The target is a DUF4488 domain-containing protein from Sphingobacteriaceae.

Target sequence: MLKKSFRTLAMLVMASTAFSCKTAEKAHQKKVKSFVGTWNDADNPTNKIVFNADGRFYNINTENGLQIVTHSGTFKILSDSTYTLNITDARPNAMYDLKGRQYANHYALSSGKKTMKINGVVDGRNGVAPLAWSTNLVKVN

Starting minibinder: DEEFDSSDPNINAFILFIDPSSDPEDLVRSLFEGFRAEGKPLIVEVINREDLTDQRIFRVDPETGEITSRPL

Predicted complex (target, then binder):
Amino acid sequence: MLKKSFRTLAMLVMASTAFSCKTAEKAHQKKVKSFVGTWNDADNPTNKIVFNADGRFYNINTENGLQIVTHSGTFKILSDSTYTLNITDARPNAMYDLKGRQYANHYALSSGKKTMKINGVVDGRNGVAPLAWSTNLVKVN
Amino acid sequence: DEEFDSSDPNINAFILFIDPSSDPEDLVRSLFEGFRAEGKPLIVEVINREDLTDQRIFRVDPETGEITSRPL
């Protein structure tokens, strides 16, 4: 019998100060700084993602000349290859409404930190199958 | 039309959907900080995702960061 395999709350544990070290905190802050900025979605040219220094993100898709924030919330860098999104606001969507969802996505930064490949899986609604996705981001200044 | 013109290259205009429990001003301010360097007025049409007729328009002054709003 298959069990659901969502990685859930275990990855929200704040780092313990008992094992915290200056080198690990510095490396984490540097990684967050590498994320901060506006990223064009090279594989979906109407789309871009903004990661703000305040820990919020905005996914923006331009449709008929209108910039629509399709979903937004908070992000965290979990490891050298994983970030999480906590999606607090989203446009209504019958098949893939992201409101209130949390995801752990894979990322790979280029050595120059100007491109990033990201991938993940979004859950469907009302019997719609999950959708695996992958894309390449290019940082805009 | 007089509220905003999304085709105007001198403004940065967005549509944002919120849950009624969200604080739209905090979201607008955060979004503005991501685009402050462009030096343009930010216009955000905020729509209640649970009642699409419930809308508010926000305007952020690019120099002061002051936020004003009104219902649509």
């Amino acid at each position: 019998m298959l069990k659901k395999s969502f990685r859930t709350l275990a990855m929200l544990v704040m780092a313990s100060t008992a094992f915290s070290c200056k080198t690990a905190e510095k490396a984490h802050q540097k990684k967050v700084k590498s994320f901060v900025g506006t990223w064009n979605d090279a594989d979906n040219p109407t789309n871009k993602i903004v990661f703000n220094a305040d820990g919020r993100f905005y996914n923006i898709n331009t449709e008929n000349g209108l910039q629509i924030v399709t979903h937004s919330g908070t992000f965290k860098i979990l490891s050298d290859s994983t970030y999480t999104l906590n999606i607090t606001d989203a446009r209504p969507n019958a098949m893939y409404d992201l409101k209130g969802r949390q995801y752990a996505n894979h990322y790979a930064l280029s050595s120059g930190k100007k491109t990033m490949k990201i991938n993940g899986v979004v859950d469907g609604r009302n019997g719609v199958a999950p959708l695996a996705w992958s894309t390449n981001l290019v940082k805009v200044n | 039309d007089e509220e905003f013109d999304s085709s105007d290259p001198n403004i940065n205009a967005f549509i944002l959907f919120i849950d009624p429990s969200s604080d739209p001003e905090d979201l607008v301010r955060s979004l503005f900080e991501g685009f402050r360097a462009e030096g343009k007025p930010l216009i955000v049409e905020v729509i209640n995702r649970e009642d699409l007729t419930d809308q508010r328009i926000f305007r952020v002054d690019p120099e002061t960061g002051e936020i004003t709003s009104r219902p649509l």

All structures and binding outcomes here are computer predictions, not measurements.

## Step 1: I15V/L16M

Problem: Is I15V/L16M predicted to bind at least as well as the starting design?

Solution: Yes, it surpasses it and becomes the current lead. In the binder's first strand, the smaller Val15 loses target Ile68 but keeps the backbone hydrogen bonds to Gln67 and Val69. Met16 retains target Val69 and also reaches Tyr58, a plausible benefit, though this step cannot separate the edits.

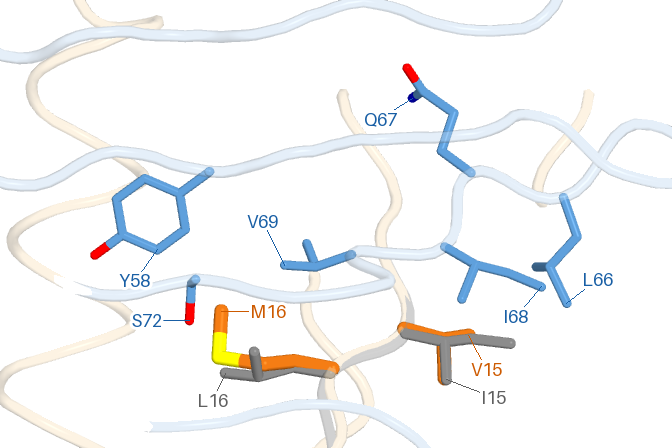
I15V/L16M near target Tyr58 and Leu66 to Val69, with old side chains gray, new ones orange and target residues blue. Dashes in these pictures mark polar contacts in a single prediction; some don't hold up in repeat predictions, and the text doesn't count them.

## Step 2: D51N/T68V

Problem: Does D51N/T68V improve or worsen predicted binding?

Solution: It worsens it greatly, leaving no reliable pose. Neither the binder's loop residue Asp51 nor its fourth-strand Thr68 steadily touches the target in the lead, so contacts do not explain this.

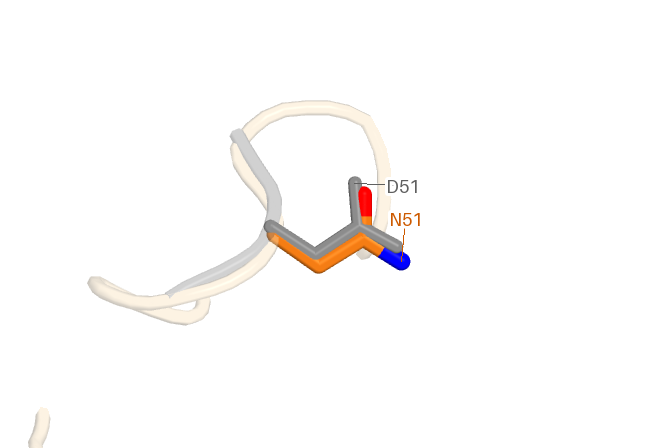
D51N, with no target residue close enough to draw.

## Step 3: D26E/L31I

Problem: Does D26E/L31I make the binder stick better in the model?

Solution: No, predicted binding is much worse, and the binder's placement becomes uncertain. In the lead's first helix, Asp26 only grazes target Arg56, while Leu31 rests against target Tyr58. Isoleucine branches nearer the backbone and may fit poorly, but either edit could be responsible.

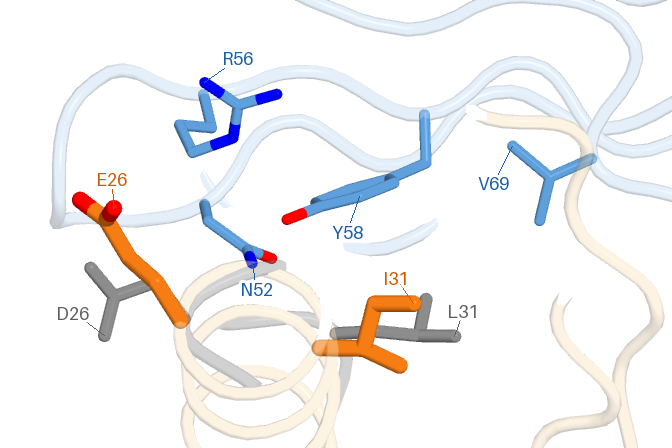
D26E/L31I near target Asn52, Arg56, Tyr58 and Val69.

## Step 4: F14Y/I18F

Problem: Does F14Y/I18F undermine the current lead's predicted binding?

Solution: No, it keeps pace, though the lead stays. In the first strand, Tyr14 keeps phenylalanine's contacts with target Ile60 and Gln67 but loses Val69. Phe18, like isoleucine, just brushes target Asp89. Elsewhere, binder Arg49 gains a salt bridge to target Asp97 while Phe35 loses target Val50, so gains and losses may cancel.

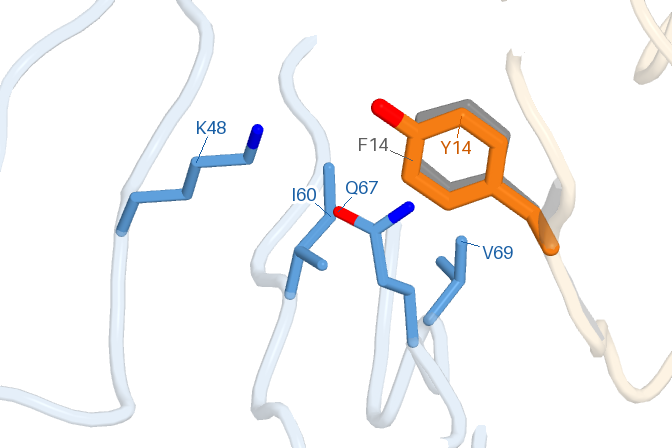
F14Y near target Lys48, Ile60, Gln67 and Val69.

## Step 5: M16I

Problem: What is the expected effect of M16I on binding?

Solution: It is expected to diminish binding sharply. Ile16 still meets target Val69 but no longer Tyr58. A short, branched side chain seems unable to span the gap that methionine crosses.

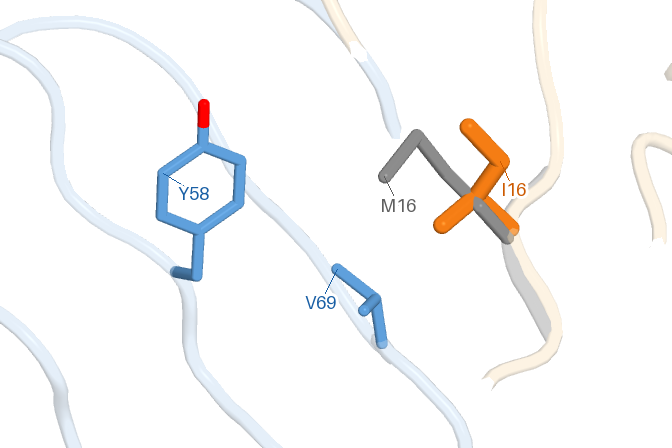
M16I near target Tyr58 and Val69.

## Step 6: F14Y

Problem: Does F14Y alone match the current lead's predicted binding?

Solution: No, it falls far short, with no dependable pose. The added hydroxyl may suit the site at target Ile60 and Val69 poorly. Since step 4 tolerates tyrosine, I18F apparently compensates there, although the contacts do not show how.

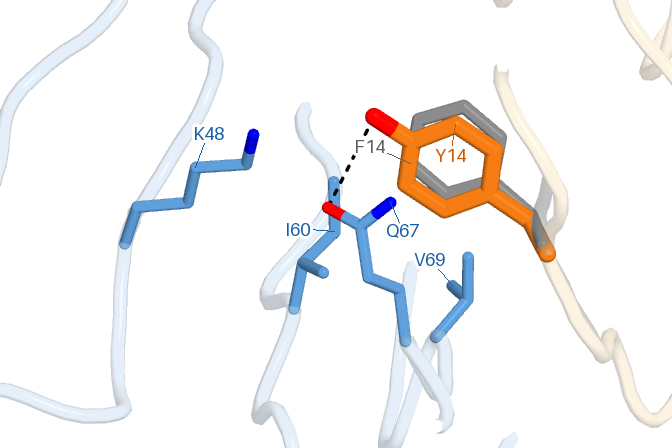
F14Y near target Lys48, Ile60, Gln67 and Val69.

## Step 7: F17I

Problem: Is F17I predicted to strengthen or weaken binding?

Solution: It weakens it severely, and the model cannot place the binder with confidence. The lead's first-strand Phe17 lies against Arg91 and Pro92 in a target loop. Flat aromatic rings pair well with arginine and proline, and isoleucine probably cannot supply that surface.

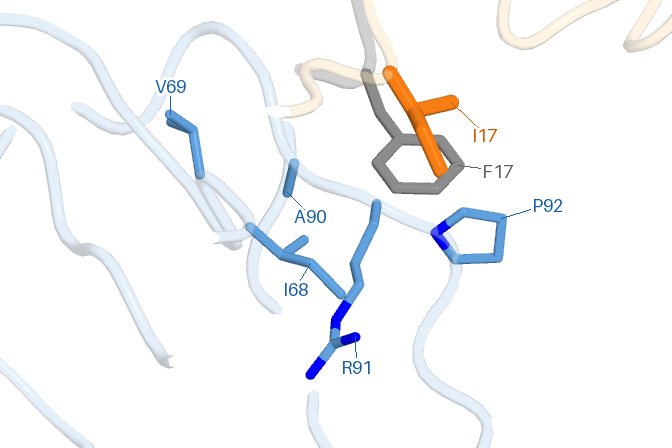
F17I near target Ala90, Arg91 and Pro92.

## Step 8: F14H/F17Q

Problem: Would F14H/F17Q give a tighter modelled grip?

Solution: No, predicted binding is far worse, without a trustworthy pose. Polar side chains replace the binder rings that meet target Ile60 and Val69 on one side and Arg91 and Pro92 on the other. Lost hydrophobic contact is a likely cause, though each edit's share is unknown.

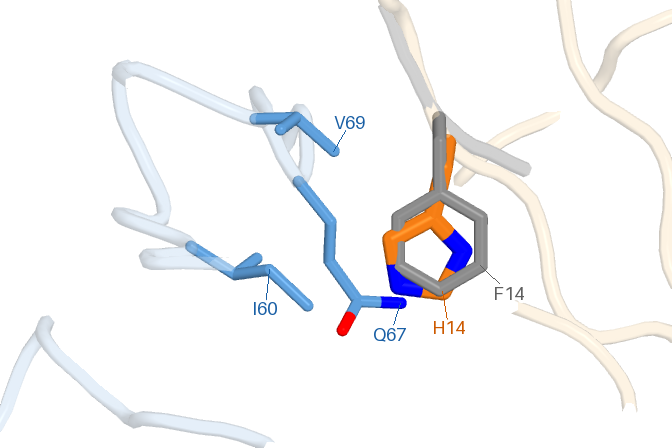
F14H near target Ile60, Gln67 and Val69.

## Step 9: M16L

Problem: Does M16L erode the current lead's predicted binding?

Solution: Yes, heavily. Leu16 keeps target Val69 but loses Tyr58, as isoleucine does, even though binder Val15 picks up target Ile68. This reverses only half of step 1, so it points to Met16 as the source of that gain.

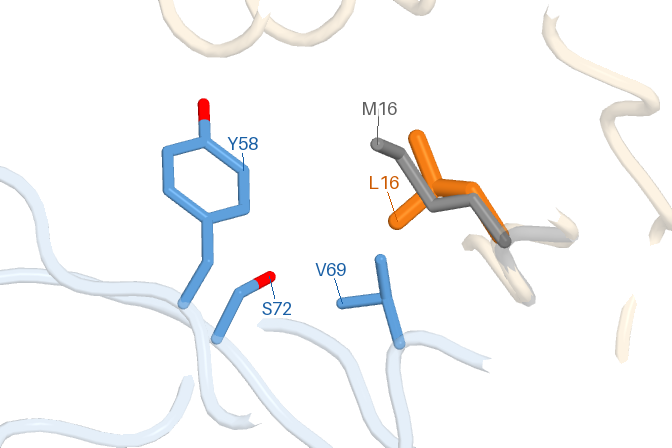
M16L near target Tyr58, Val69 and Ser72.

## Step 10: L27P

Problem: What should L27P be expected to do to binding?

Solution: Expect a large decline. Pro27, in the first helix, keeps a backbone hydrogen bond to target Tyr58 but loses leucine's contact with Arg56. Binder Ser22 also loses its hydrogen bond to target Asp89, suggesting that the rigid proline shifts the preceding loop.

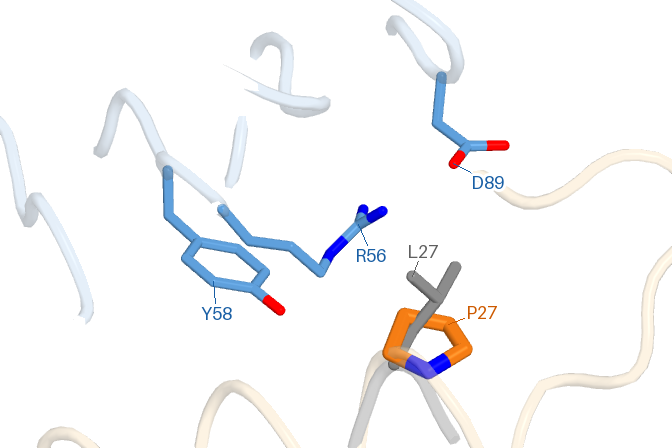
L27P near target Arg56, Tyr58 and Asp89.

## Step 11: F14E/R49L

Problem: Does F14E/R49L reach the current lead's level of predicted binding?

Solution: Yes, it roughly matches it, but in a different pose, and the lead stays. Glu14 leaves phenylalanine's site at target Ile60 for a salt bridge with Arg91. Loop residue 49 leaves target Ala90, Pro92 and Lys99 and, as leucine, only skims Thr38, Lys48, Val50 and Gln67. The tie therefore says little about either edit in the original pose.

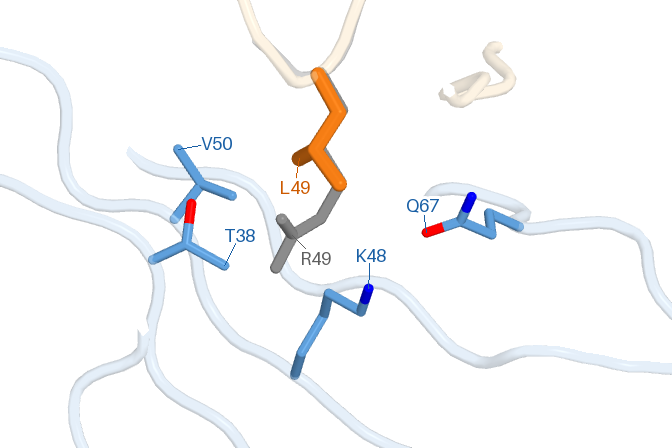
R49L near target Thr38, Lys48, Val50 and Gln67, with the old binder laid onto the new pose.

## Step 12: S6A/L31M

Problem: Does S6A/L31M help or hurt predicted binding?

Solution: It hurts it badly, and no convincing pose emerges. Alanine removes the hydroxyl of the binder's loop residue Ser6, which hydrogen-bonds to the backbone of target Gly65. Methionine reshapes position 31 beside target Tyr58. Either change could matter.

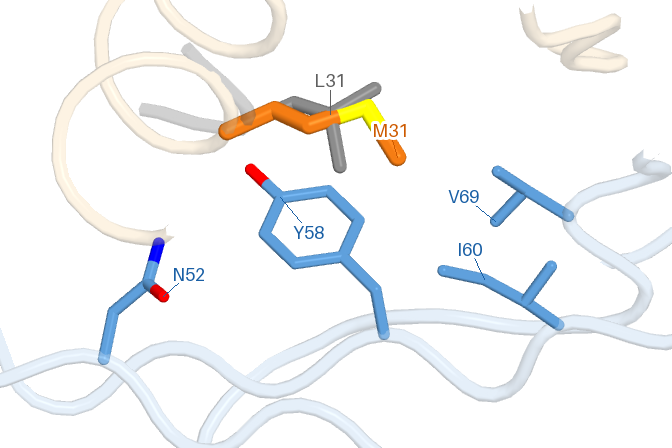
L31M near target Asn52, Tyr58, Ile60 and Val69.

## Step 13: M16L/G34L

Problem: Is the binder predicted to hold on better with M16L/G34L?

Solution: No, it does far worse, and its pose is unresolved. Binder Gly34, in the first helix, lightly touches target Thr38, Val50 and Asn52, so leucine may crowd them. M16L is already costly alone, however, so G34L cannot be judged separately.

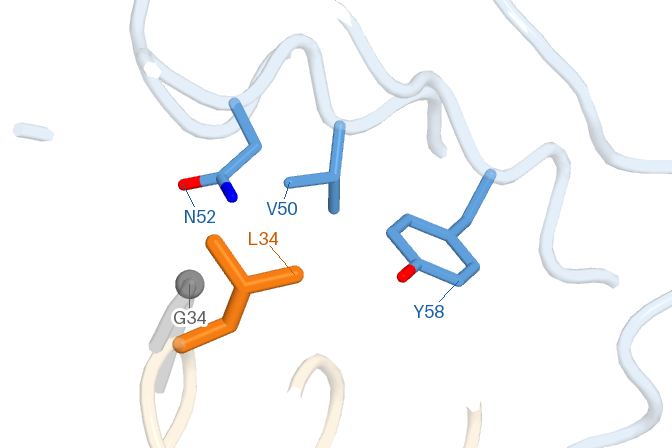
G34L near target Val50, Asn52 and Tyr58.

## Step 14: R49K

Problem: Does R49K compromise the current lead's modelled binding?

Solution: Yes, it plainly does. Lys49 keeps contact with target Lys99 but loses Pro92 and the hydrogen bond to the Ala90 backbone. The charge is unchanged, so arginine's length and broad hydrogen-bonding tip appear to matter.

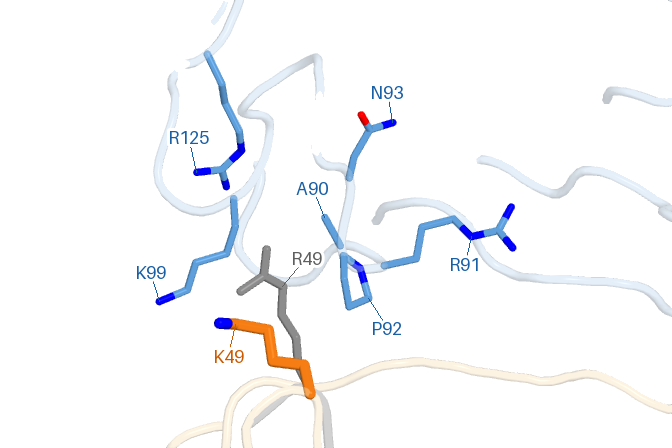
R49K near target Ala90, Pro92, Lys99 and Arg125.

## Step 15: S6Q

Problem: How is S6Q expected to affect binding?

Solution: It is expected to enhance binding greatly, and this becomes the current lead. Gln6 gives up serine's hydrogen bond to target Gly65 but stays against Leu66. Binder Arg49 forms a salt bridge with target Asp97 and no longer sits near the like-charged Arg125. That may help, but the contacts do not explain how this edit causes it.

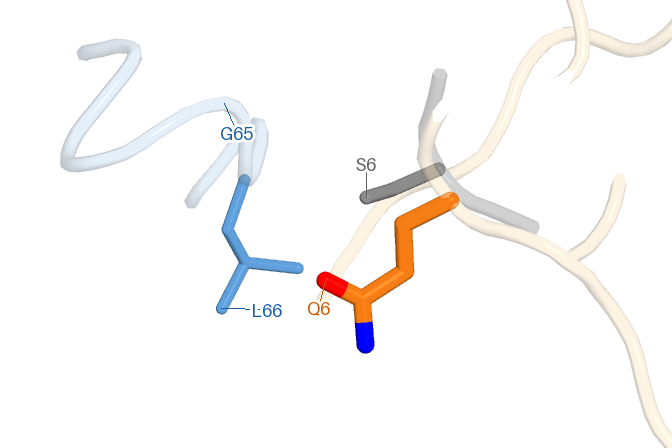
S6Q near target Gly65 and Leu66.

## Step 16: V15L/L42M

Problem: Is V15L/L42M at least the current lead's equal in predicted binding?

Solution: Yes, it surpasses it and becomes the current lead. Leu15 keeps valine's backbone pairing and contact with target Leu66, and adds Ile68. Second-strand position 42 has no steady target contact before or after. Fuller hydrophobic contact at 15 is a plausible reason, but neither edit is tested alone.

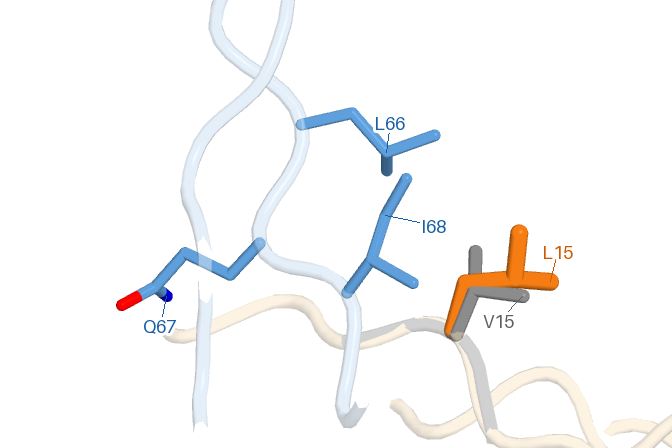
V15L near target Leu66, Gln67 and Ile68.

## Step 17: M16K/I18D

Problem: Does M16K/I18D raise or lower predicted affinity?

Solution: It lowers it steeply, leaving the pose in doubt. Lysine brings charge to where binder Met16 meets target Tyr58 and Val69. Aspartate replaces binder Ile18, now resting against target Asp89, and could repel it. Either or both may be at fault.

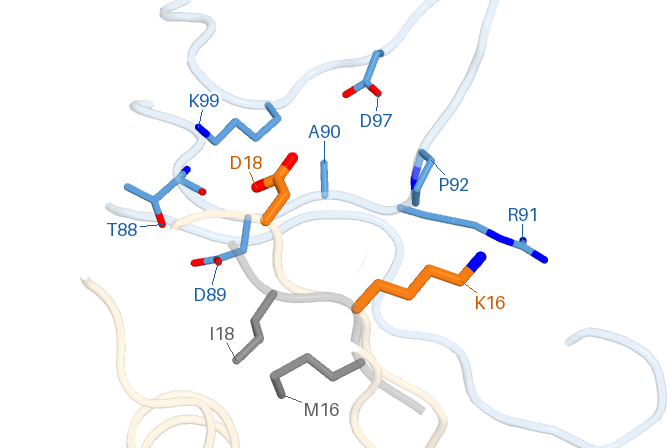
M16K/I18D laid onto the earlier design's pose, near target Asp89, Arg91, Asp97 and Lys99.

## What the target wants

The best design comes from step 16 and carries S6Q/I15L/L16M/L42M relative to the start. It is predicted to bind far better, with a confidently modelled interface.

Final sequence: DEEFDQSDPNINAFLMFIDPSSDPEDLVRSLFEGFRAEGKPMIVEVINREDLTDQRIFRVDPETGEITSRPL

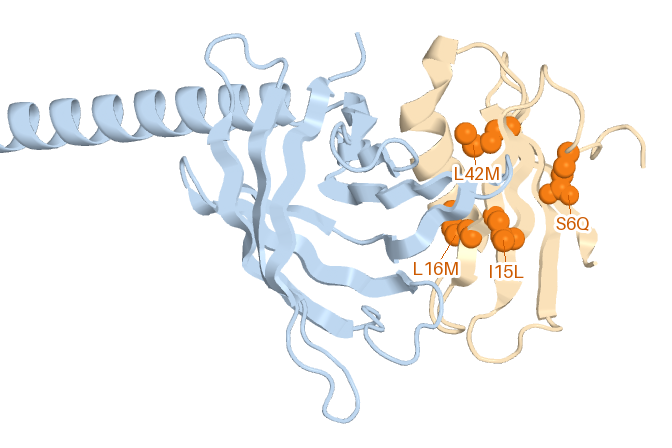
The final complex, with the target pale blue, the binder pale orange and side chains that differ from the start as orange spheres.

The predictions favor a binder strand that pairs with the backbone of target Gln67 and Val69 and carries hydrophobic side chains. Phe14 covers target Ile60, Leu15 meets Leu66 and Ile68, the long Met16 reaches Tyr58, and the aromatic Phe17 lies against Arg91 and Pro92.

The binder's helix adds Leu27 and Leu31 at target Tyr58, Ser30 hydrogen-bonding to Asn52, Asp54 and Tyr58, and Phe35 against Val50 and Ile60. In the binder's loops, Asp19 pairs with target Lys99, Ser22 with Asp89, and Arg49 with Asp97 and the Ala90 backbone. Glutamine is favored at binder position 6, although it has no steady contact in the final model.

For this pose, the predictions argue against leucine or isoleucine at binder position 16, isoleucine at 17, proline at 27, lysine at 49 and tyrosine alone at 14. Paired edits also suggest, less firmly, keeping polar or charged side chains off the hydrophobic stretch of the first strand.